Engineer: The target ends in a methionine, an exposed greasy side chain at the tip of a strand. It is a 3-hydroxyacyl-CoA dehydrogenase from Microbacteriaceae, possibly just one domain: MRSERPAPFSLRPDPEPLLINLARGYLETMAGAREPEQLARWLSDGAYRRLLKRVVLASRARAVTKRAAVMPTIIVDRVIVTEPNEGVIEAVVILHSRVRTRAVAVRLEGRGDRWRASAINVM

The starting design is a 67-residue helical minibinder: MSELLERLYGLNSEDFEELVESMSKEFALELAEEIKKRYPDPDEREDALAALLIMYRIAEAHKEAQQ

Backbone model:
């Protein structure tokens, strides 16, 4: 479906740029190339807490295998967006990294005139 | 059963379309049970289940758009 933006009187901005930025930033934080606090303002407290836990685990895994943190090359393929309820966005962002395609699942919830991600995880 | 989770995480754009076509309530419930077994940590489990639910709803919406 071609992107049909909400009318200009929508309370919240188009979620697609945020979804792309979050998915890219998520993969970069898992790779150790981005500090997770750079994403904090767009995440719910719970989602941020869980992200921090995953980042620590990923860092420990890299240390065990003696791999350095490297900024990944990421190409965004497509964003698939649905609005199951008013004020709730659910999306999958499909991205290509060096050797494989990744899918990042995101749920955004409206907080006033802004979006906050209450769930984000790579598949 | 862990093979189901590895197939889900091995997606590329071609595999995504096939996953959408194969997604069903029964398949999603089976994956949910595997996630509960594989991720005993509540935080990891919550994230994995949320991702599965999001994928399931997107697959259902995708099928409806094809009608």
């Amino acid at each position: 479906m071609r992107s049909e933006r909400p009318a200009p009187f929508s309370l919240r901005p188009d979620p697609e740029p945020l979804l792309i930025n979050l998915a890219r930033g998520y993969l970069e934080t898992m790779a150790g190339a981005r500090e997770p606090e750079q994403l904090a303002r767009w995440l719910s407290d719970g989602a941020y807490r869980r992200l921090l836990k995953r980042v620590v685990l990923a860092s420990r895994a890299r240390a065990v295998t003696k791999r350095a943190a490297v900024m990944p090359t990421i190409i965004v393929d497509r964003v698939i967006v649905t609005e199951p309820n008013e004020g709730v966005i659910e999306a999958v962002v499909i991205l290509h990294s060096r050797v494989r395609t990744r899918a990042v699942a995101v749920r955004l919830e409206g907080r006033g005139d802004r979006w906050r991600a209450s769930a984000i995880n790579v598949m | 059963m862990s093979e189901l989770l590895e197939r889900l995480y091995g997606l590329n754009s071609e595999d995504f379309e096939e996953l959408v076509e194969s997604m069903s309530k029964e398949f999603a419930l089976e994956l949910a049970e595997e996630i509960k077994k594989r991720y005993p940590d509540p935080d990891e489990r919550e994230d994995a289940l949320a991702a599965l639910l999001i994928m399931y709803r997107i697959a259902e919406a995708h099928k409806e758009a094809q009608q």

How do they meet?

Analyst: All structures and binding effects here come from computation, not from measurement. The binder's first helix touches that methionine, Met123. Its second and fourth helices lie against the target's strands, with salt bridges around a hydrophobic patch.

Engineer: What does Arg57Tyr do to the binder in the first round?

Analyst: Predicted binding is much weaker. Arg57, on the fourth helix, forms a salt bridge with the target's Glu90, which neutral tyrosine cannot replace. The variant has no reliable pose, so blaming the lost charge is an inference.

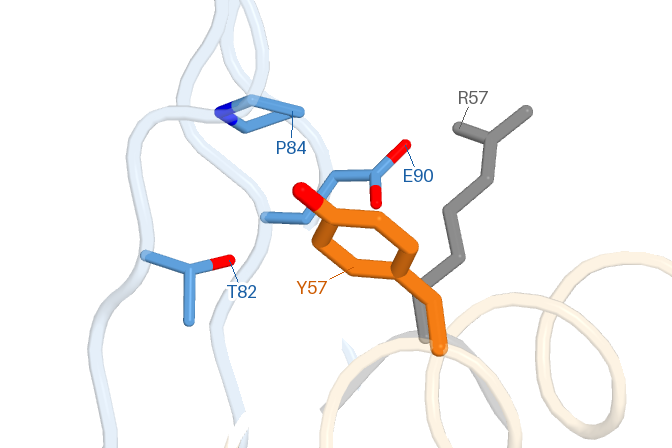
Arg57Tyr near the target's Thr82, Pro84 and Glu90, with the old side chain gray, the new one orange and target residues blue. The close-ups each come from a single predicted structure, whose polar contacts are dashed; a bond that most other predictions lack is treated as absent in the text.

Engineer: And Asp47Tyr, on the same helix?

Analyst: It is predicted to weaken binding greatly. Asp47 pairs with the target's Arg50 and makes a backbone hydrogen bond to its Asn121. A bulky, uncharged ring probably suits that polar spot poorly, though the variant cannot be placed with confidence.

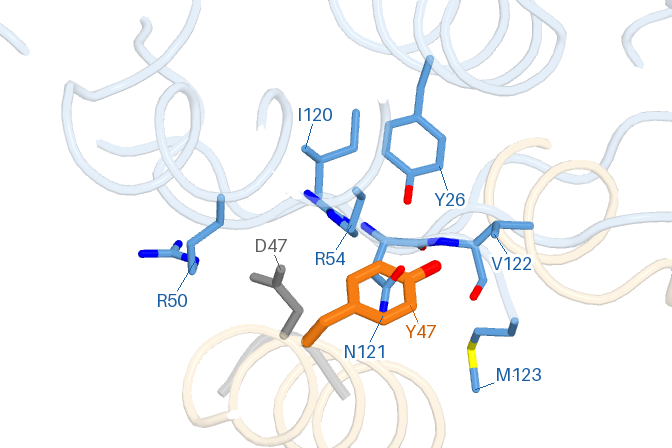
Asp47Tyr laid onto the earlier pose, near the target's Arg50, Arg54 and Asn121.

Engineer: What about Arg38Glu, on the third helix?

Analyst: Predicted binding is much stronger, making this the best design so far. Neither side chain steadily touches the target, but the pose shifts. The binder's Tyr9 reaches Arg100, and its Phe16 trades Ile80 for Thr101 and Ala103, while its Asp41 and Asp43 lose salt bridges to Lys53 and Arg49. Added negative charge may suit this arginine-rich target, but no direct contact explains the gain.

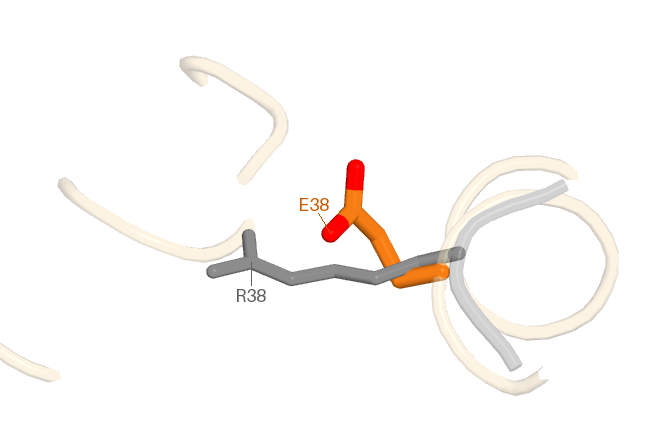
Arg38Glu, with the old binder laid onto the new pose and no target residue close enough to draw.

Engineer: With Glu38 carried forward, how does Ile58Val fare?

Analyst: It is predicted to weaken binding. On the fourth helix, valine keeps isoleucine's contacts with the target's Thr82, Glu90, Ala91 and Val92, and adds Ile80. The cost may lie elsewhere, since the binder's Tyr9 leaves Met123 and its Ser13 loses a hydrogen bond to Asp77.

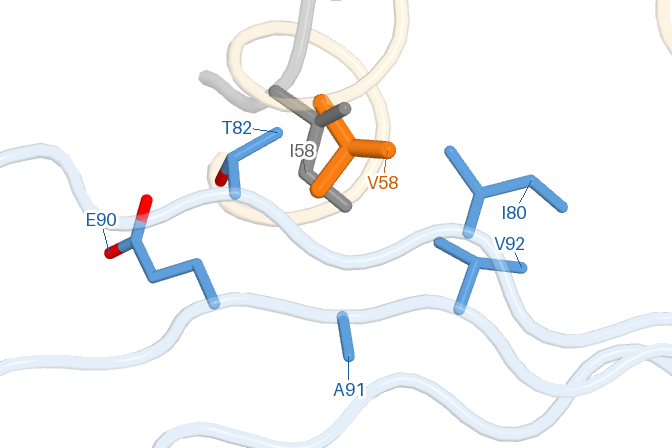
Ile58Val among the target's Ile80, Thr82, Glu90, Ala91 and Val92.

Engineer: And Met1His, at the binder's tip?

Analyst: Predicted binding becomes much weaker. Methionine only grazes the target's Arg100, and histidine has no steady partner. The pose shifts, recovering several starting contacts while the binder's Tyr9 leaves Arg100 and its Ser13 leaves Asp77. That rearrangement probably matters more than the faint contact.

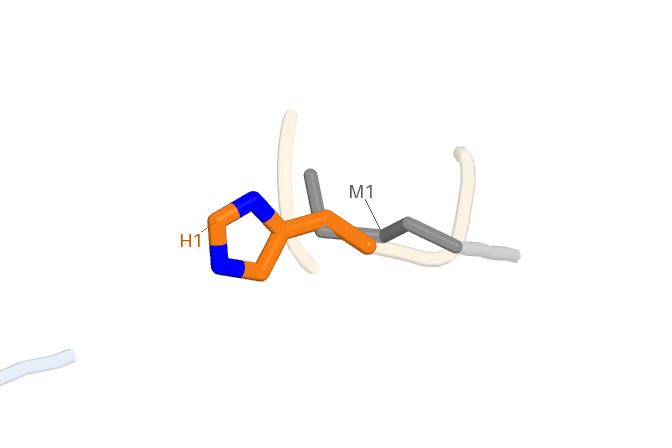
Met1His, with the old binder laid onto the new pose and no target residue within drawing range.

Engineer: What happens with Tyr9Asn, on the first helix?

Analyst: This substitution is predicted to strengthen binding, and it joins Glu38 in the best design so far. Tyrosine rests against the target's Arg100 and Met123, whereas asparagine hydrogen-bonds to Arg100. A small polar partner seems to suit that loop arginine better than a ring.

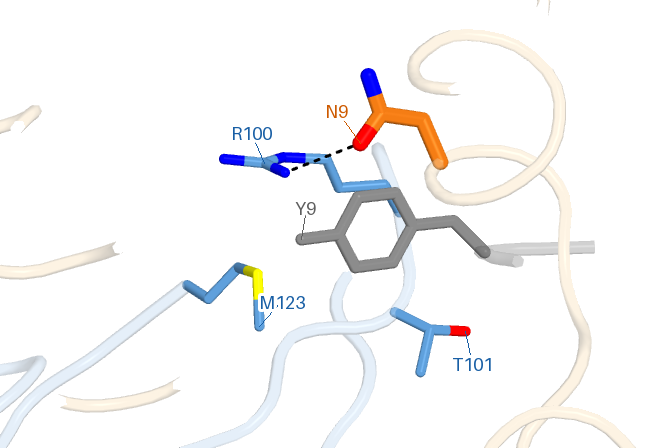
Tyr9Asn beside the target's Arg100, Thr101 and Met123.

Engineer: How does Met55Ile+Ile58Val compare with that?

Analyst: Predicted binding is weaker. On the fourth helix, Ile55 keeps methionine's contact with the target's Met123 and adds Val92, while Val58 trades Thr82 for Ile80. The binder's Ser13 loses Asp77 and its Phe16 loses Thr101, which may outweigh the added hydrophobic contact.

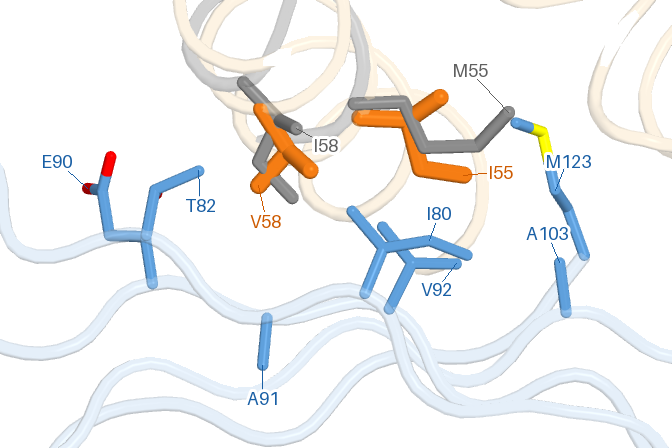
Met55Ile+Ile58Val near the target's Ile80, Val92 and Met123.

Engineer: And Met55Ile alone?

Analyst: It too is predicted to weaken binding. Here isoleucine touches the target's Val92 instead of Met123. In both rounds, a branched side chain may fit this space less comfortably than long, flexible methionine.

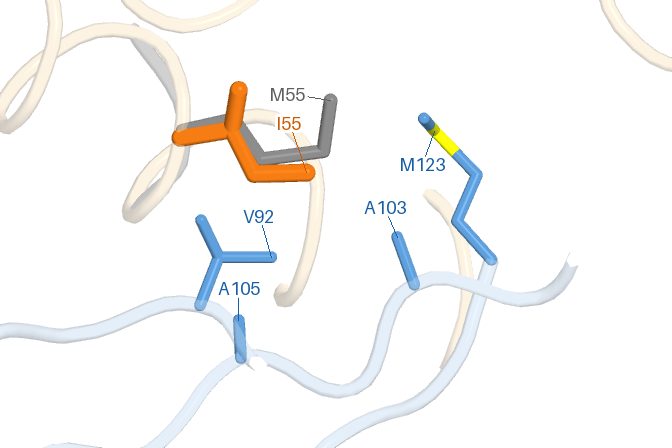
Met55Ile near the target's Val92, Ala103, Ala105 and Met123.

Engineer: What about Glu46Tyr+Asp47Tyr?

Analyst: Predicted binding is far weaker, and no dependable pose emerges. The binder's Glu46 only brushes Arg54, but its Asp47 now forms a salt bridge with that arginine and hydrogen bonds to the target's Tyr26, Asn121 and Val122 backbone. Losing this network is the likely cause, given the earlier result for Asp47Tyr alone.

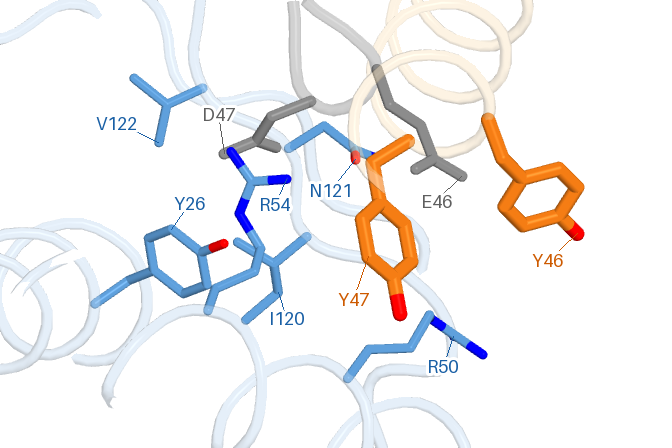
Glu46Tyr+Asp47Tyr near the target's Tyr26, Arg54, Asn121 and Val122.

Engineer: How about Leu11Gln+Ala51Val?

Analyst: The pair is predicted to weaken binding. The binder's loop residue Leu11 makes a backbone hydrogen bond to Thr101, which vanishes with glutamine. On the fourth helix, Val51 adds the target's Ala105 and Met123 to alanine's Asn121 and Val122, but nearby Asp47 loses its hydrogen bonds to Tyr26 and Val122. Valine may crowd that network, though either substitution could be responsible.

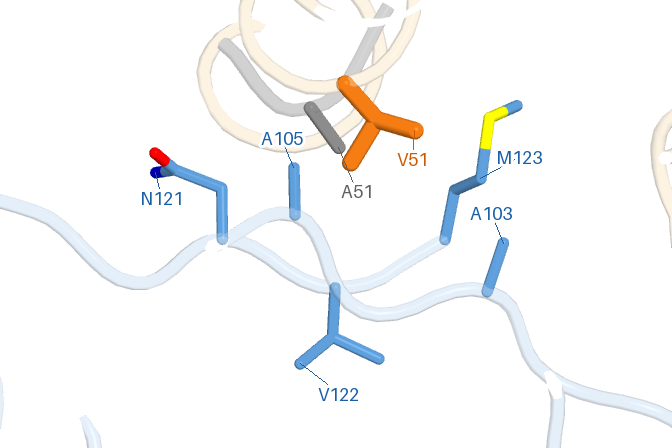
Ala51Val beside the target's Ala105, Asn121, Val122 and Met123.

Engineer: What does Ile58Ala do?

Analyst: Predicted binding is much weaker. Alanine touches the target's Ile80 and Val92 but gives up Thr82, Glu90 and Ala91. The pose shifts, breaking the binder's hydrogen bonds to Thr101 and Asp77. A lone methyl group is probably too small for this patch.

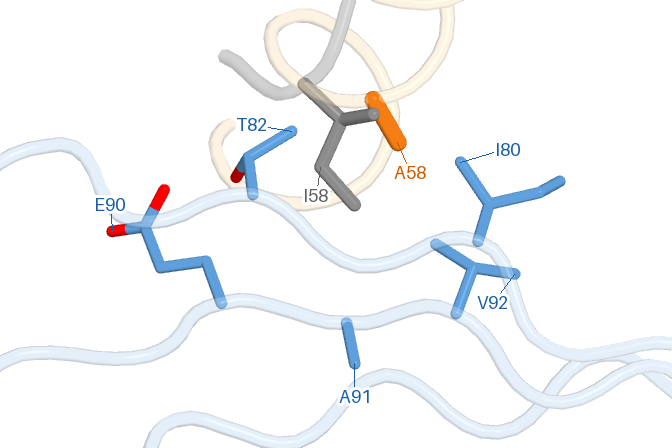
Ile58Ala among the target's Ile80, Thr82, Glu90, Ala91 and Val92.

Engineer: And Val20Phe+Ala61Arg?

Analyst: Together they are predicted to weaken binding. Where the binder's Ala61 simply touches Thr82, arginine hydrogen-bonds to it, reaches Pro84 and pairs with Glu90. On the second helix, Phe20 contacts the target's Ile80 as valine does, but Glu17 loses its own contact there. The ring may crowd it, but the contacts don't settle why the pair does worse.

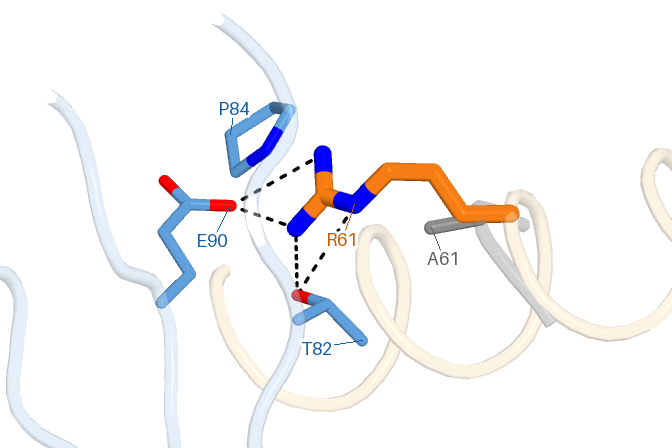
Ala61Arg near the target's Thr82, Pro84 and Glu90.

Engineer: What comes of Ala50Gln+Leu52Lys, both on the fourth helix?

Analyst: Much weaker predicted binding, without a trustworthy pose. The binder's Ala50 sits against Asn121, and its Leu52 skims Met123. Lysine might disturb the binder's own hydrophobic packing, or glutamine might fit poorly against the strand. This round cannot separate them.

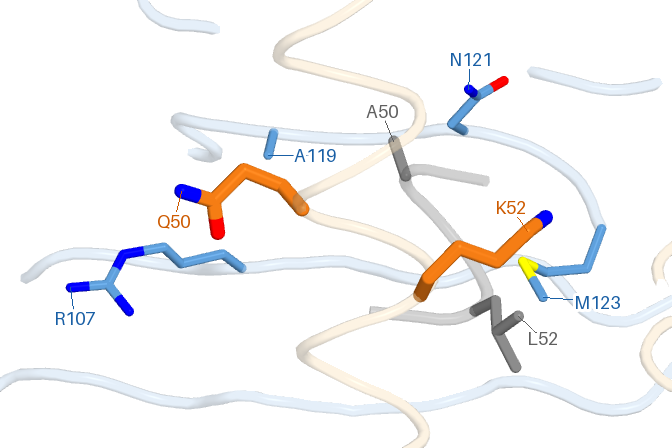
Ala50Gln+Leu52Lys near the target's Arg107, Asn121 and Met123.

Engineer: And Val20Ile+Ile54Val?

Analyst: These are predicted to weaken binding greatly. Ile20 keeps the target's Ile80 and adds Val92. On the fourth helix, Val54 still touches Ala105, while the binder's Ile58 loses Glu90. Such modest contact changes don't explain so large a drop.

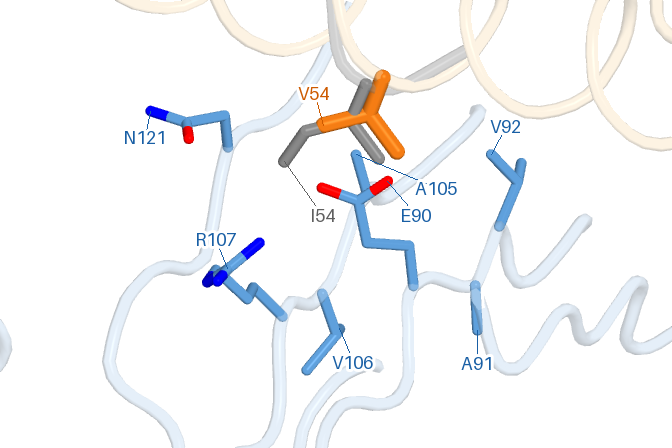
Ile54Val near the target's Glu90, Val92 and Ala105.

Engineer: What about Glu21Lys+Ile58Val?

Analyst: Predicted binding is stronger, and both substitutions enter the best design so far. On the second helix, Glu21 hardly reaches the target's Ile80, whereas lysine lies against it, presumably using its long hydrocarbon stem. Val58 also reaches Ile80, giving up Thr82. The binder's Glu17 gains Ile94, and its Met55 gains Val92. Since Ile58Val fares worse in its earlier settings, the benefit may come from lysine or from the combination, but lysine is never tried alone.

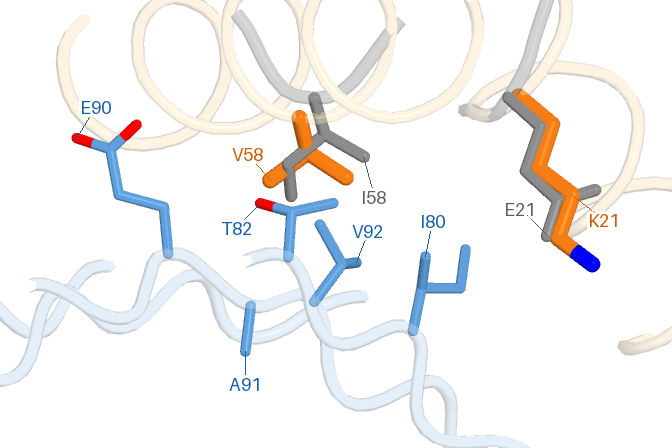
Glu21Lys+Ile58Val near the target's Ile80, Glu90, Ala91 and Val92.

Engineer: From there, what does Phe16Tyr do on the second helix?

Analyst: Predicted binding is about the same, so Phe16 stays. Both rings lie on the target's Ile94, Thr101 and Ala103, which apparently tolerate the hydroxyl. A new backbone hydrogen bond between the binder's Asn9 and Thr101 brings no clear advantage.

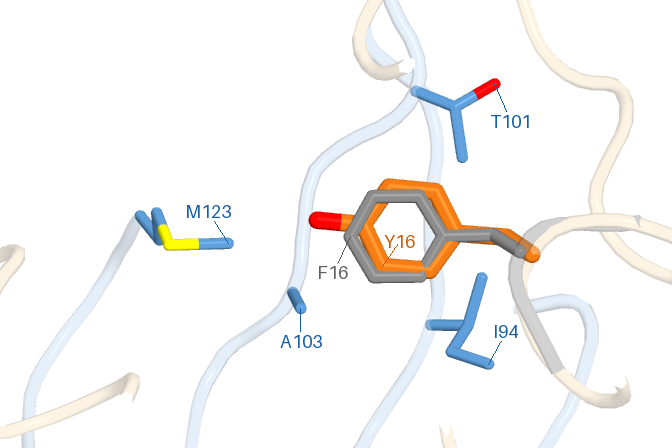
Phe16Tyr against the target's Ile94, Thr101 and Ala103.

Engineer: And Ala50Ile?

Analyst: It leaves predicted binding essentially unchanged and is not kept. Either side chain touches the target's Asn121, so there seems to be room for bulk but no new partner for it.

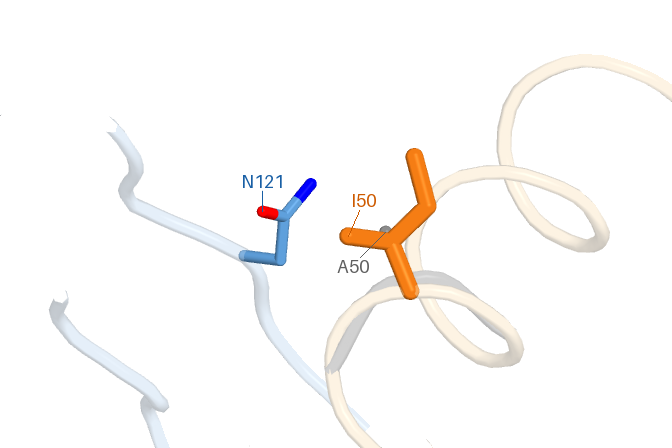
Ala50Ile beside the target's Asn121.

Engineer: How does Ile54Tyr fare?

Analyst: There is little change in predicted binding, and Ile54 remains. Tyrosine exchanges the target's Ala105 for Glu90, Arg107 and Ala119, while the binder's Arg57 loses packing against Glu90. The gains and losses may cancel.

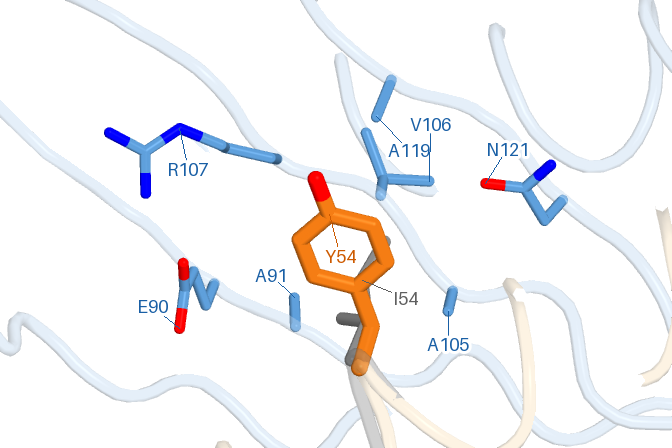
Ile54Tyr near the target's Glu90, Ala105, Arg107 and Ala119.

Engineer: What about Phe16Leu?

Analyst: Predicted binding holds roughly level, so this is not carried forward. Leucine keeps the target's Ile94 but loses Thr101 and Ala103. The binder's Ser13 gains a hydrogen bond to His96 and its Val20 reaches Val92, perhaps compensating. A ring seems optional here.

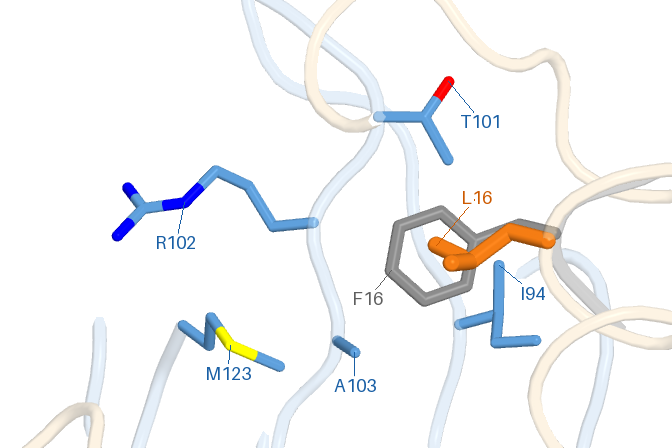
Phe16Leu near the target's Ile94, Thr101 and Ala103.

Engineer: Which design is best overall?

Analyst: The one carrying Tyr9Asn+Glu21Lys+Arg38Glu+Ile58Val, with a confidently modelled interface and much stronger predicted binding than the start: MSELLERLNGLNSEDFEELVKSMSKEFALELAEEIKKEYPDPDEREDALAALLIMYRVAEAHKEAQQ

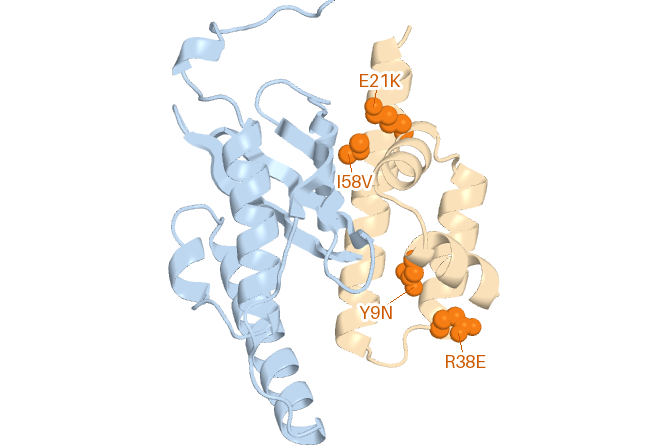
The final complex, with the target pale blue, the binder pale orange and the side chains that differ from the start as orange spheres.

Engineer: So what does this target want from a binder?

Analyst: The predictions favor hydrophobic cover for its strands, held in place by polar partners. On the binder, that means flexible methionine at 55 for Val92 and Met123, isoleucine at 58 near Val92 or valine there paired with Lys21 on Ile80, and phenylalanine, tyrosine or leucine at 16 over Ile94.

Around these, they favor the binder's Asp47 for the target's Tyr26, Arg54, Asn121 and Val122, Arg57 for Glu90, and Asn9 for Arg100. The binder's hydrogen bonds from Ser13 to Asp77 and from Leu11 to Thr101 also look worth preserving. Glu38 and Met1 appear to matter through the pose, despite having little or no contact.

They disfavor tyrosine at 47 or 57, isoleucine at 55 and alanine at 58. Positions 50 and 54 accept isoleucine and tyrosine respectively without a predicted gain, so extra bulk or contact alone is no reason to keep a substitution.